Side-chain choices for a nanobody against a helix-turn-helix protein

The target is a helix-turn-helix protein from Bacillota, possibly one domain of a larger chain. The site spans two stretches of helix and loop.

Target sequence: MNRIDVIRLKKGLSYGFIAKEAGLTPAYICYLAKGKRTNPSLEAMQKISSALGERVERVFKLNEEREVS

Starting nanobody: EVQLVESGGRLVRTGGSLRLSCAASGFTSNDHRIGWFRQAPGKEREVVAAIRWETGSTWHADFVKGRFTISRDNAKNTVYLQMNSLKPEDTAVYYCAAWVRILGNRGLPYTMYWGQGTQVTVSS

Co-folded model of the target and the binder:
């Protein structure tokens, strides 16, 4: 499960703010955060993570070991 | 070093107006954002409005749309929050904040810097 809600709430950021910064919609950000949408593109993950001020692998819990293979 | 100093917070009556100022300094590039957050007692801090410094692009939270306007003065490195039609629920400490990339932090995220806050109180 991703950490969009955990990070955004800690920093005081709203879905609307993240959506504006990422060039996405608030509904899409909400659906991703709640697990109602899955398989975001790498570009979407990068833009959301940048809006949150965190690395992609931390926000989306990507396994760094997979990059070695 | 990034420094942010808020001013302009005071007591105002419901329906009144107030302008907050944030004097910003210490940035090494235009690749940063400055915004306003607020925190009422016992509540979580929440973003109110933000401006991307390089482009001037602005964002406002829905709960303040039509009432609050963020703006900037590039010559003075100052960001403003014009607050109109104030309500008692707008009572909070208002913080200026900046999203700044860390020098030498290749590929790492930005860090947030915070001012000390300025109290806005809206009476009935």

All structures and binding effects here come from computation, not measurement. Numbering is sequential along each chain, with no antibody scheme.

Initially, binder Arg33 (CDR1) and Arg52 (CDR2) form salt bridges with target Glu21. Binder Trp59 (CDR2) and Trp99 (CDR3) rest against target Phe17, while framework Phe37 and Val47 cover target Leu13. Each variant makes replacements in the current lead, the best nanobody so far.

With glycine 107 to tryptophan and tyrosine 110 to asparagine, both in CDR3, predicted binding seems far weaker than at the start. Binder Gly107 only grazes target Arg55, but Tyr110 lies against target Gly53 and hydrogen-bonds to the Ala51 backbone. The variant has no reliable placement; either the lost ring or the added bulk could be responsible.

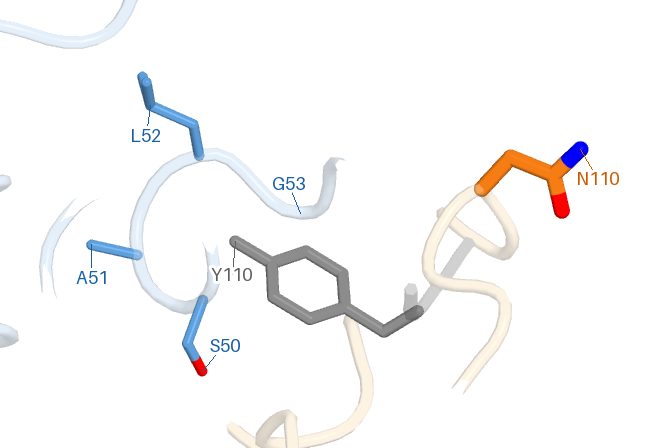
Tyrosine 110 (gray) to asparagine (orange), overlaid on the earlier pose, with target Ala51 and Gly53 (blue). Dashes in these pictures mark polar contacts in a single prediction; the text goes by what most predictions agree on, which may be fewer bonds.

Bottom line on leucine 108 to arginine with tyrosine 110 to arginine: much poorer predicted binding. Binder Leu108 leans on target Arg55, so an arginine there may meet charge repulsion, on top of losing the tyrosine's contacts. The new arrangement is too uncertain to confirm that.

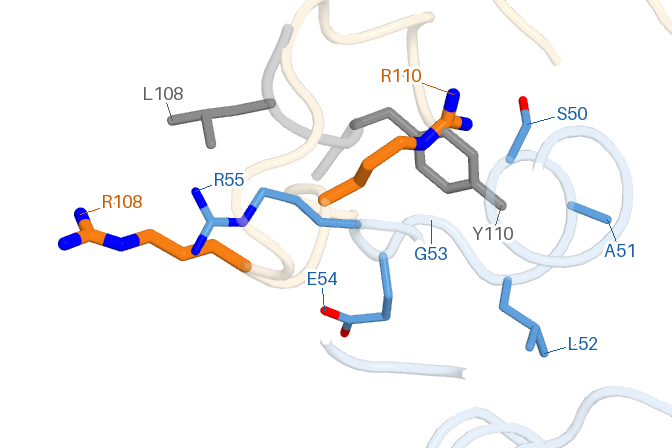
Leucine 108 and tyrosine 110 to arginine, overlaid near target Gly53 and Arg55.

The modelled interaction with tryptophan 99 to arginine and leucine 103 to tryptophan loses much of the current lead's strength. No dependable pose emerges. Binder Leu103 has no consistent contact to lose, so the likelier cause is putting a charged chain where a broad ring meets target Phe17.

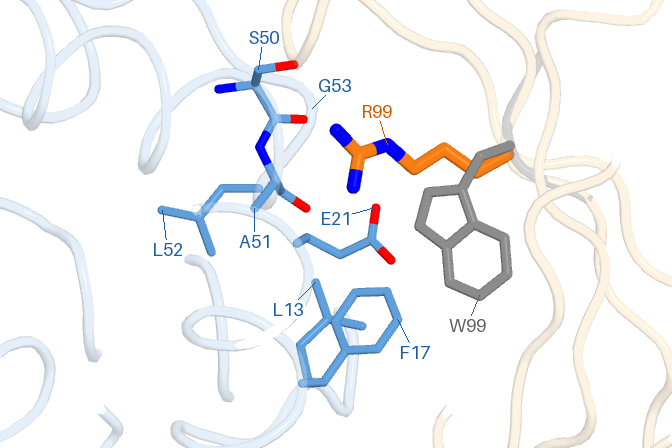
Tryptophan 99 to arginine, overlaid near target Phe17 and Ala51.

Predicted affinity after tryptophan 59 to asparagine and tryptophan 99 to valine: sharply reduced. Binder Trp59 spans target Gly16, Phe17 and Lys20. Shrinking both tryptophans probably leaves that phenylalanine poorly covered, though the new contacts are unresolved.

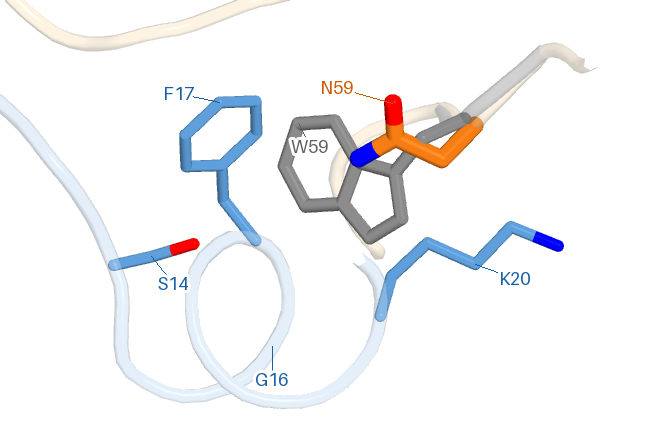
Tryptophan 59 to asparagine, overlaid near target Gly16, Phe17 and Lys20.

The model says arginine 52 to histidine with tryptophan 59 to threonine greatly weakens the interface, leaving no clear pose. Histidine is shorter than arginine and mostly neutral, making it a poor salt-bridge partner for target Glu21, while threonine offers target Phe17 little surface.

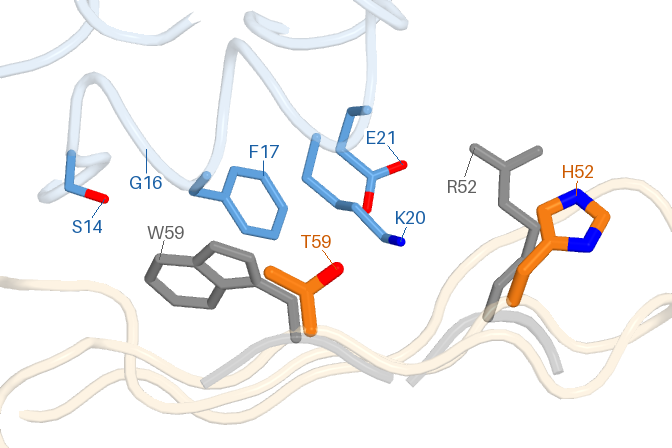
Arginine 52 to histidine and tryptophan 59 to threonine, near target Phe17 and Glu21.

It seems that tryptophan 59 to serine with tyrosine 110 to glutamine gives far weaker computed binding than the current lead. Polar side chains replace the rings against target Phe17 and Gly53, plausibly loosening both parts of the site, although the variant's position is uncertain.

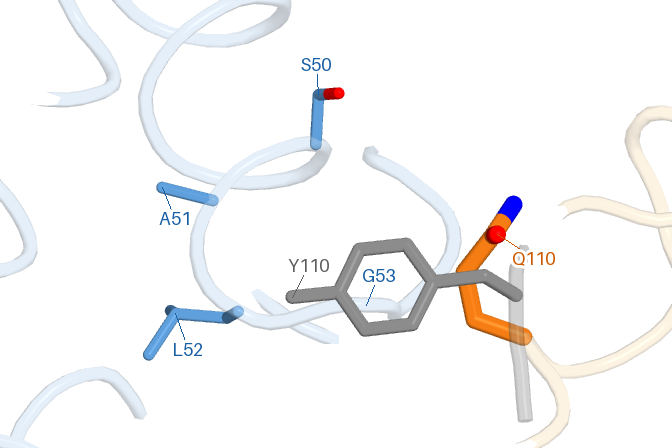
Tyrosine 110 to glutamine, overlaid near target Ala51 and Gly53.

Bottom line on asparagine 105 to leucine with proline 109 to serine: improved predicted binding, making this the current lead. Neither residue at binder position 105 holds a steady contact here. Binder Pro109 touches target Glu54 and Arg55, whereas serine keeps only Arg55.

The pose also shifts. Binder Arg33 and Trp99 gain hydrogen bonds to the backbone of target Ser50 and Ala51, respectively, and binder Tyr110 settles against target Ser50, while binder Phe37 leaves target Gly12. Removing proline's rigid ring may let CDR3 seat better, but neither replacement is tested alone.

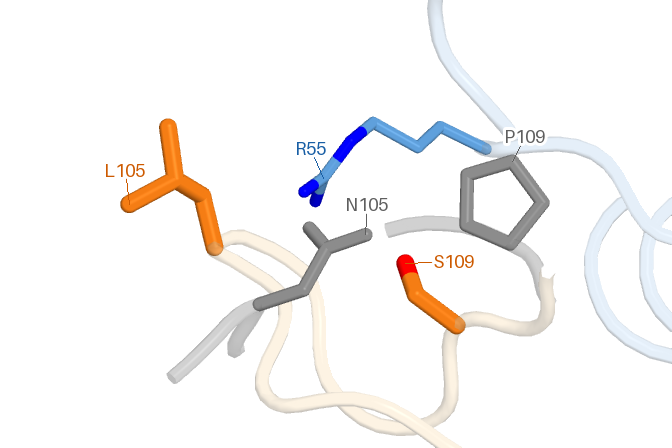
Asparagine 105 to leucine and proline 109 to serine near target Arg55, with the old binder overlaid on the new pose.

With arginine 52 to alanine and tryptophan 59 to tyrosine, the modelled interaction falls far below the current lead and has no trustworthy geometry. In the lead, binder Arg52 grips both the charge and the backbone of target Glu21, which alanine's side chain cannot do. That loss may mask whether tyrosine can serve against target Phe17 and Lys20.

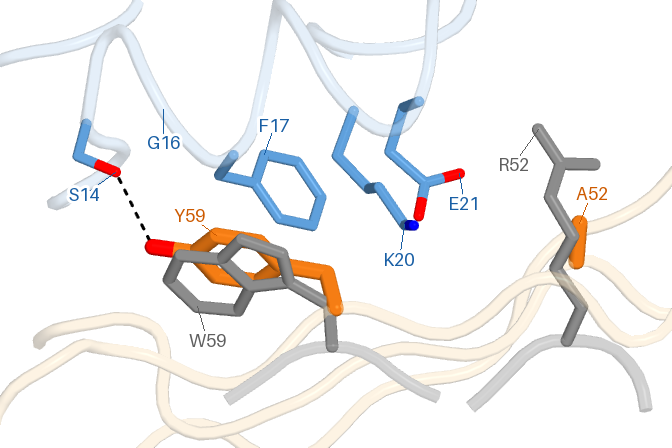
Arginine 52 to alanine and tryptophan 59 to tyrosine, near target Phe17, Lys20 and Glu21.

Expected affinity after arginine 33 to lysine and tyrosine 110 to aspartate: greatly reduced, with no settled pose. Binder Arg33 links target Glu21 and Ser50; lysine keeps the charge but lacks arginine's forked hydrogen-bonding head. Binder Tyr110 pairs backbone to backbone with target Glu54, where a nearby aspartate might be repelled.

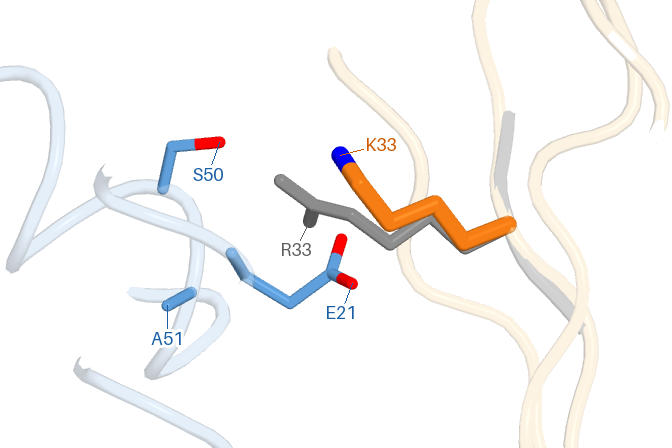
Arginine 33 to lysine, overlaid near target Glu21 and Ser50.

The model says arginine 106 to lysine with threonine 111 to asparagine severely weakens the interface. Binder Arg106 only brushes target Gln46, Glu57 and Leu62, as binder Thr111 does target Gly53. These light contacts do not explain why such mild replacements leave no convincing pose.

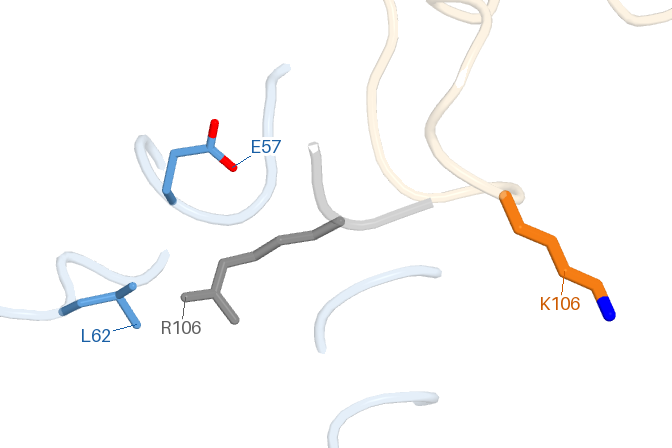
Arginine 106 to lysine, overlaid near target Glu57 and Leu62.

It seems that arginine 106 to histidine with glycine 107 to leucine gives stronger predicted binding, and both carry forward into the current lead. Binder His106 has no steady contact, while Leu107 lightly meets target Gln46, Val56 and Leu62. Leucine may suit this partly hydrophobic patch, though the pair shares the credit. Binder Tyr110 and Trp114 lose their packing against target Gly53 and Lys11, respectively, so the contacts explain the gain only partly.

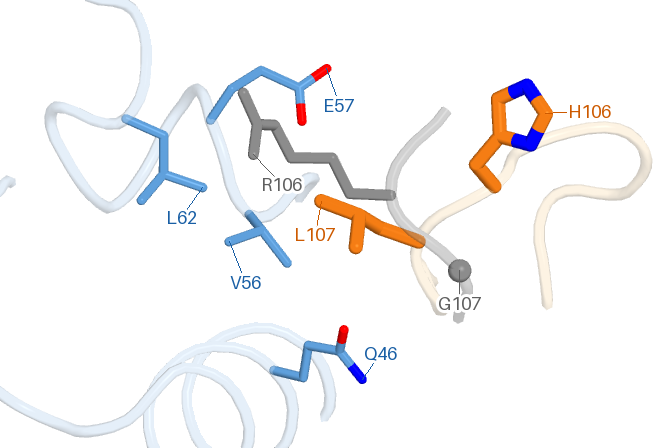
Arginine 106 to histidine and glycine 107 to leucine, near target Gln46, Val56 and Leu62.

Bottom line on arginine 33 to lysine with tyrosine 110 to glycine: far poorer computed binding. Glycine could still make the backbone bond to target Glu54, but it adds flexibility and has no ring to lay against target Ser50. Lysine may also disturb the bonds to that serine; the placement is too doubtful to tell.

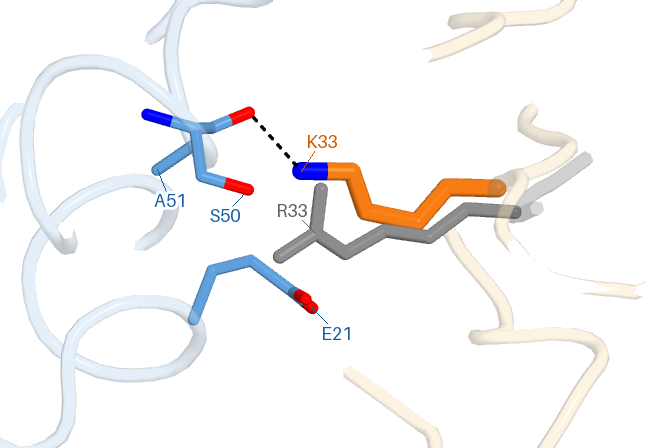
Arginine 33 to lysine, near target Glu21, Ser50 and Ala51.

The predicted interaction with tryptophan 59 to isoleucine and tyrosine 110 to threonine loses considerable strength, and its geometry is unclear. These compact, branched side chains probably cannot reproduce the flat surfaces that meet target Phe17, Lys20 and Ser50.

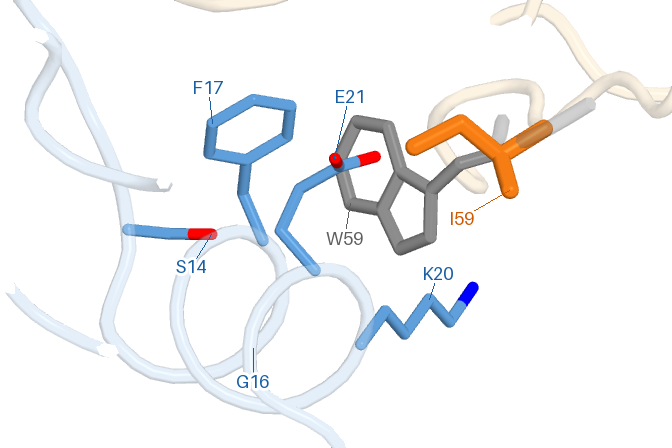
Tryptophan 59 to isoleucine, near target Phe17 and Lys20.

Computed affinity after arginine 52 to lysine and tryptophan 99 to methionine: much reduced, without a credible pose. Charge and hydrophobicity survive, so shape and hydrogen bonding may matter. Binder Trp99 both contacts target Phe17 and bonds to the Ala51 backbone, and methionine's side chain has neither a ring nor a donor.

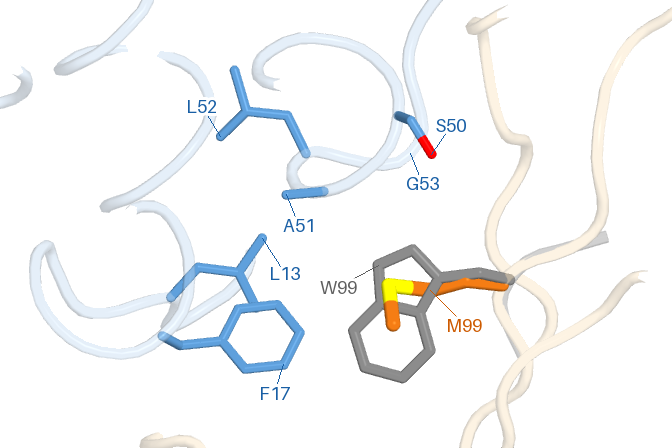
Tryptophan 99 to methionine, overlaid near target Phe17 and Ala51.

The model says arginine 33 to histidine with methionine 112 to leucine weakens the interface drastically, and it cannot place the variant securely. Histidine is probably too short to link target Glu21 and Ser50. Branched leucine may also fit poorly where the binder's flexible Met112 lies against target Lys11 and Gly53.

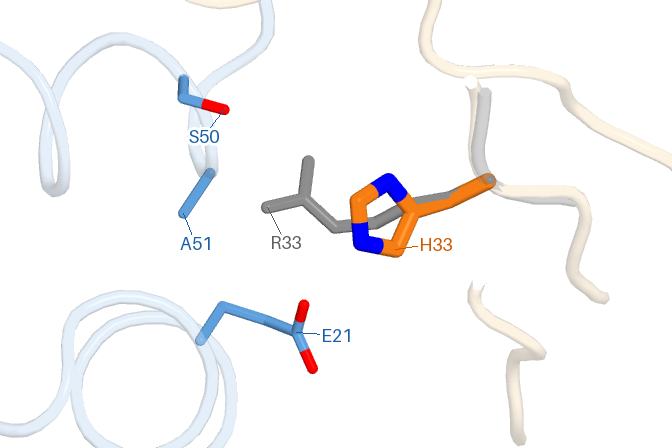
Arginine 33 to histidine, overlaid near target Glu21 and Ser50.

With isoleucine 102 to serine and leucine 108 to glycine, modelled binding seems far weaker than the current lead's. Binder Ser102 loses isoleucine's faint contact with target Arg55. Binder Leu108 skims target Gln46 and Val56, whereas glycine skims Ser49, Ser50, Glu54, Arg55 and Val56. Binder Arg33 and Tyr110 also lose their bonds to the target backbone, suggesting that lightly contacting side chains can help hold CDR3 in shape.

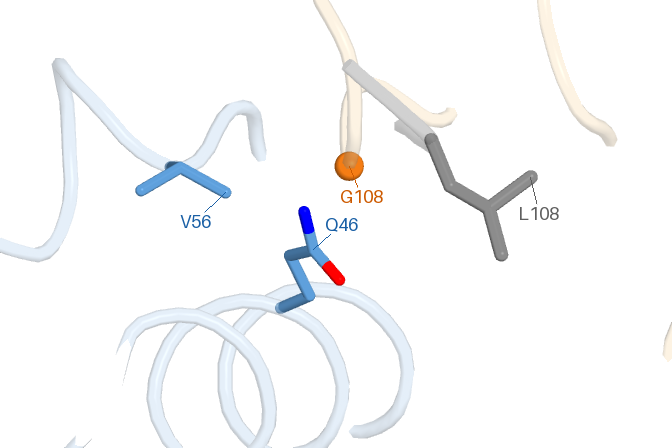
Leucine 108 to glycine, near target Gln46 and Val56.

Bottom line on tryptophan 59 to leucine with tyrosine 110 to isoleucine: much poorer expected binding and an undetermined pose. Both replacements are hydrophobic, which suggests that greasiness alone cannot stand in for the pair of rings against target Phe17 and Ser50.

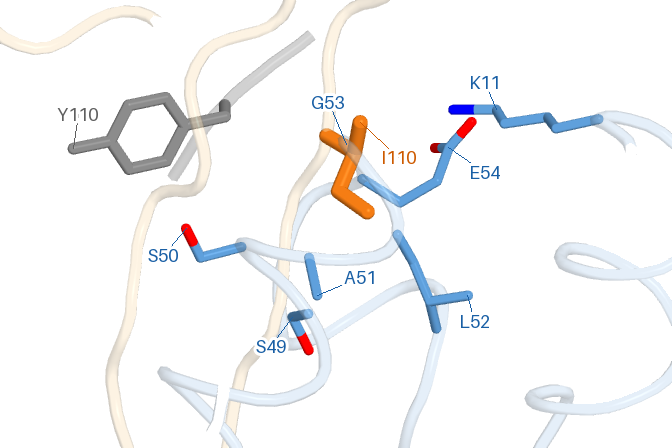
Tyrosine 110 to isoleucine, overlaid near target Ser50 and Glu54.

The computed interaction with arginine 52 to lysine and serine 109 to threonine loses a great deal of strength. Lysine may not reproduce arginine's double hold on target Glu21, and threonine adds a methyl group where binder Ser109 meets target Arg55. Without a firm pose, either remains a suspect.

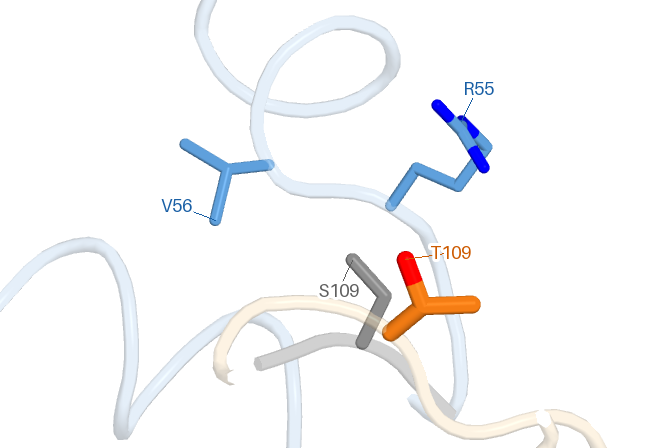
Serine 109 to threonine, near target Arg55 and Val56.

Predicted affinity after tryptophan 99 to glycine and tyrosine 110 to asparagine: steeply reduced, with no reliable arrangement. Stripping both rings from CDR3 presumably costs its packing against target Phe17 and Ser50, along with the bond to Ala51.

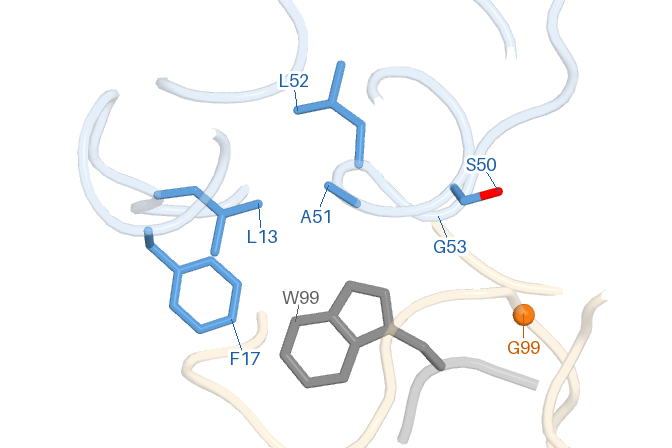
Tryptophan 99 to glycine, near target Phe17 and Ala51.

The best design overall combines asparagine 105 to leucine, arginine 106 to histidine, glycine 107 to leucine and proline 109 to serine. Its predicted binding is far better than the start's, with moderate confidence in the interface.

Its sequence: EVQLVESGGRLVRTGGSLRLSCAASGFTSNDHRIGWFRQAPGKEREVVAAIRWETGSTWHADFVKGRFTISRDNAKNTVYLQMNSLKPEDTAVYYCAAWVRILGLHLLSYTMYWGQGTQVTVSS

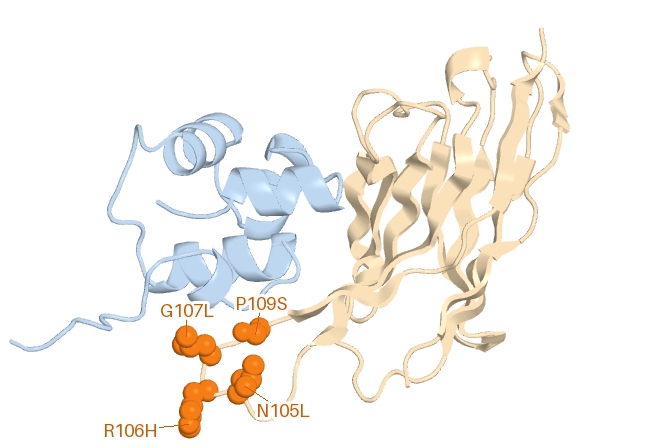
The whole complex, with the target pale blue, the binder pale orange and side chains differing from the start as orange spheres.

For this target, the predictions favor arginines at binder positions 33 and 52 around target Glu21, with the former also reaching target Ser50. They favor tryptophans at binder 59 and 99 against target Phe17, and tyrosine at binder 110 against target Ser50. Binder Met112 covers target Lys11 and Gly53, while the untested framework residues Phe37 and Val47 supply hydrophobic contact with target Leu13.

The room for predicted gains lies in CDR3, where Leu105 and Ser109 both end up against target Arg55, and His106 accompanies Leu107 at the edge of the site. The predictions argue against shrinking the aromatic residues, exchanging either salt-bridging arginine even for lysine, or trimming binder Ile102 and Leu108 together. Every replacement comes paired with another, so each single-position preference remains an inference.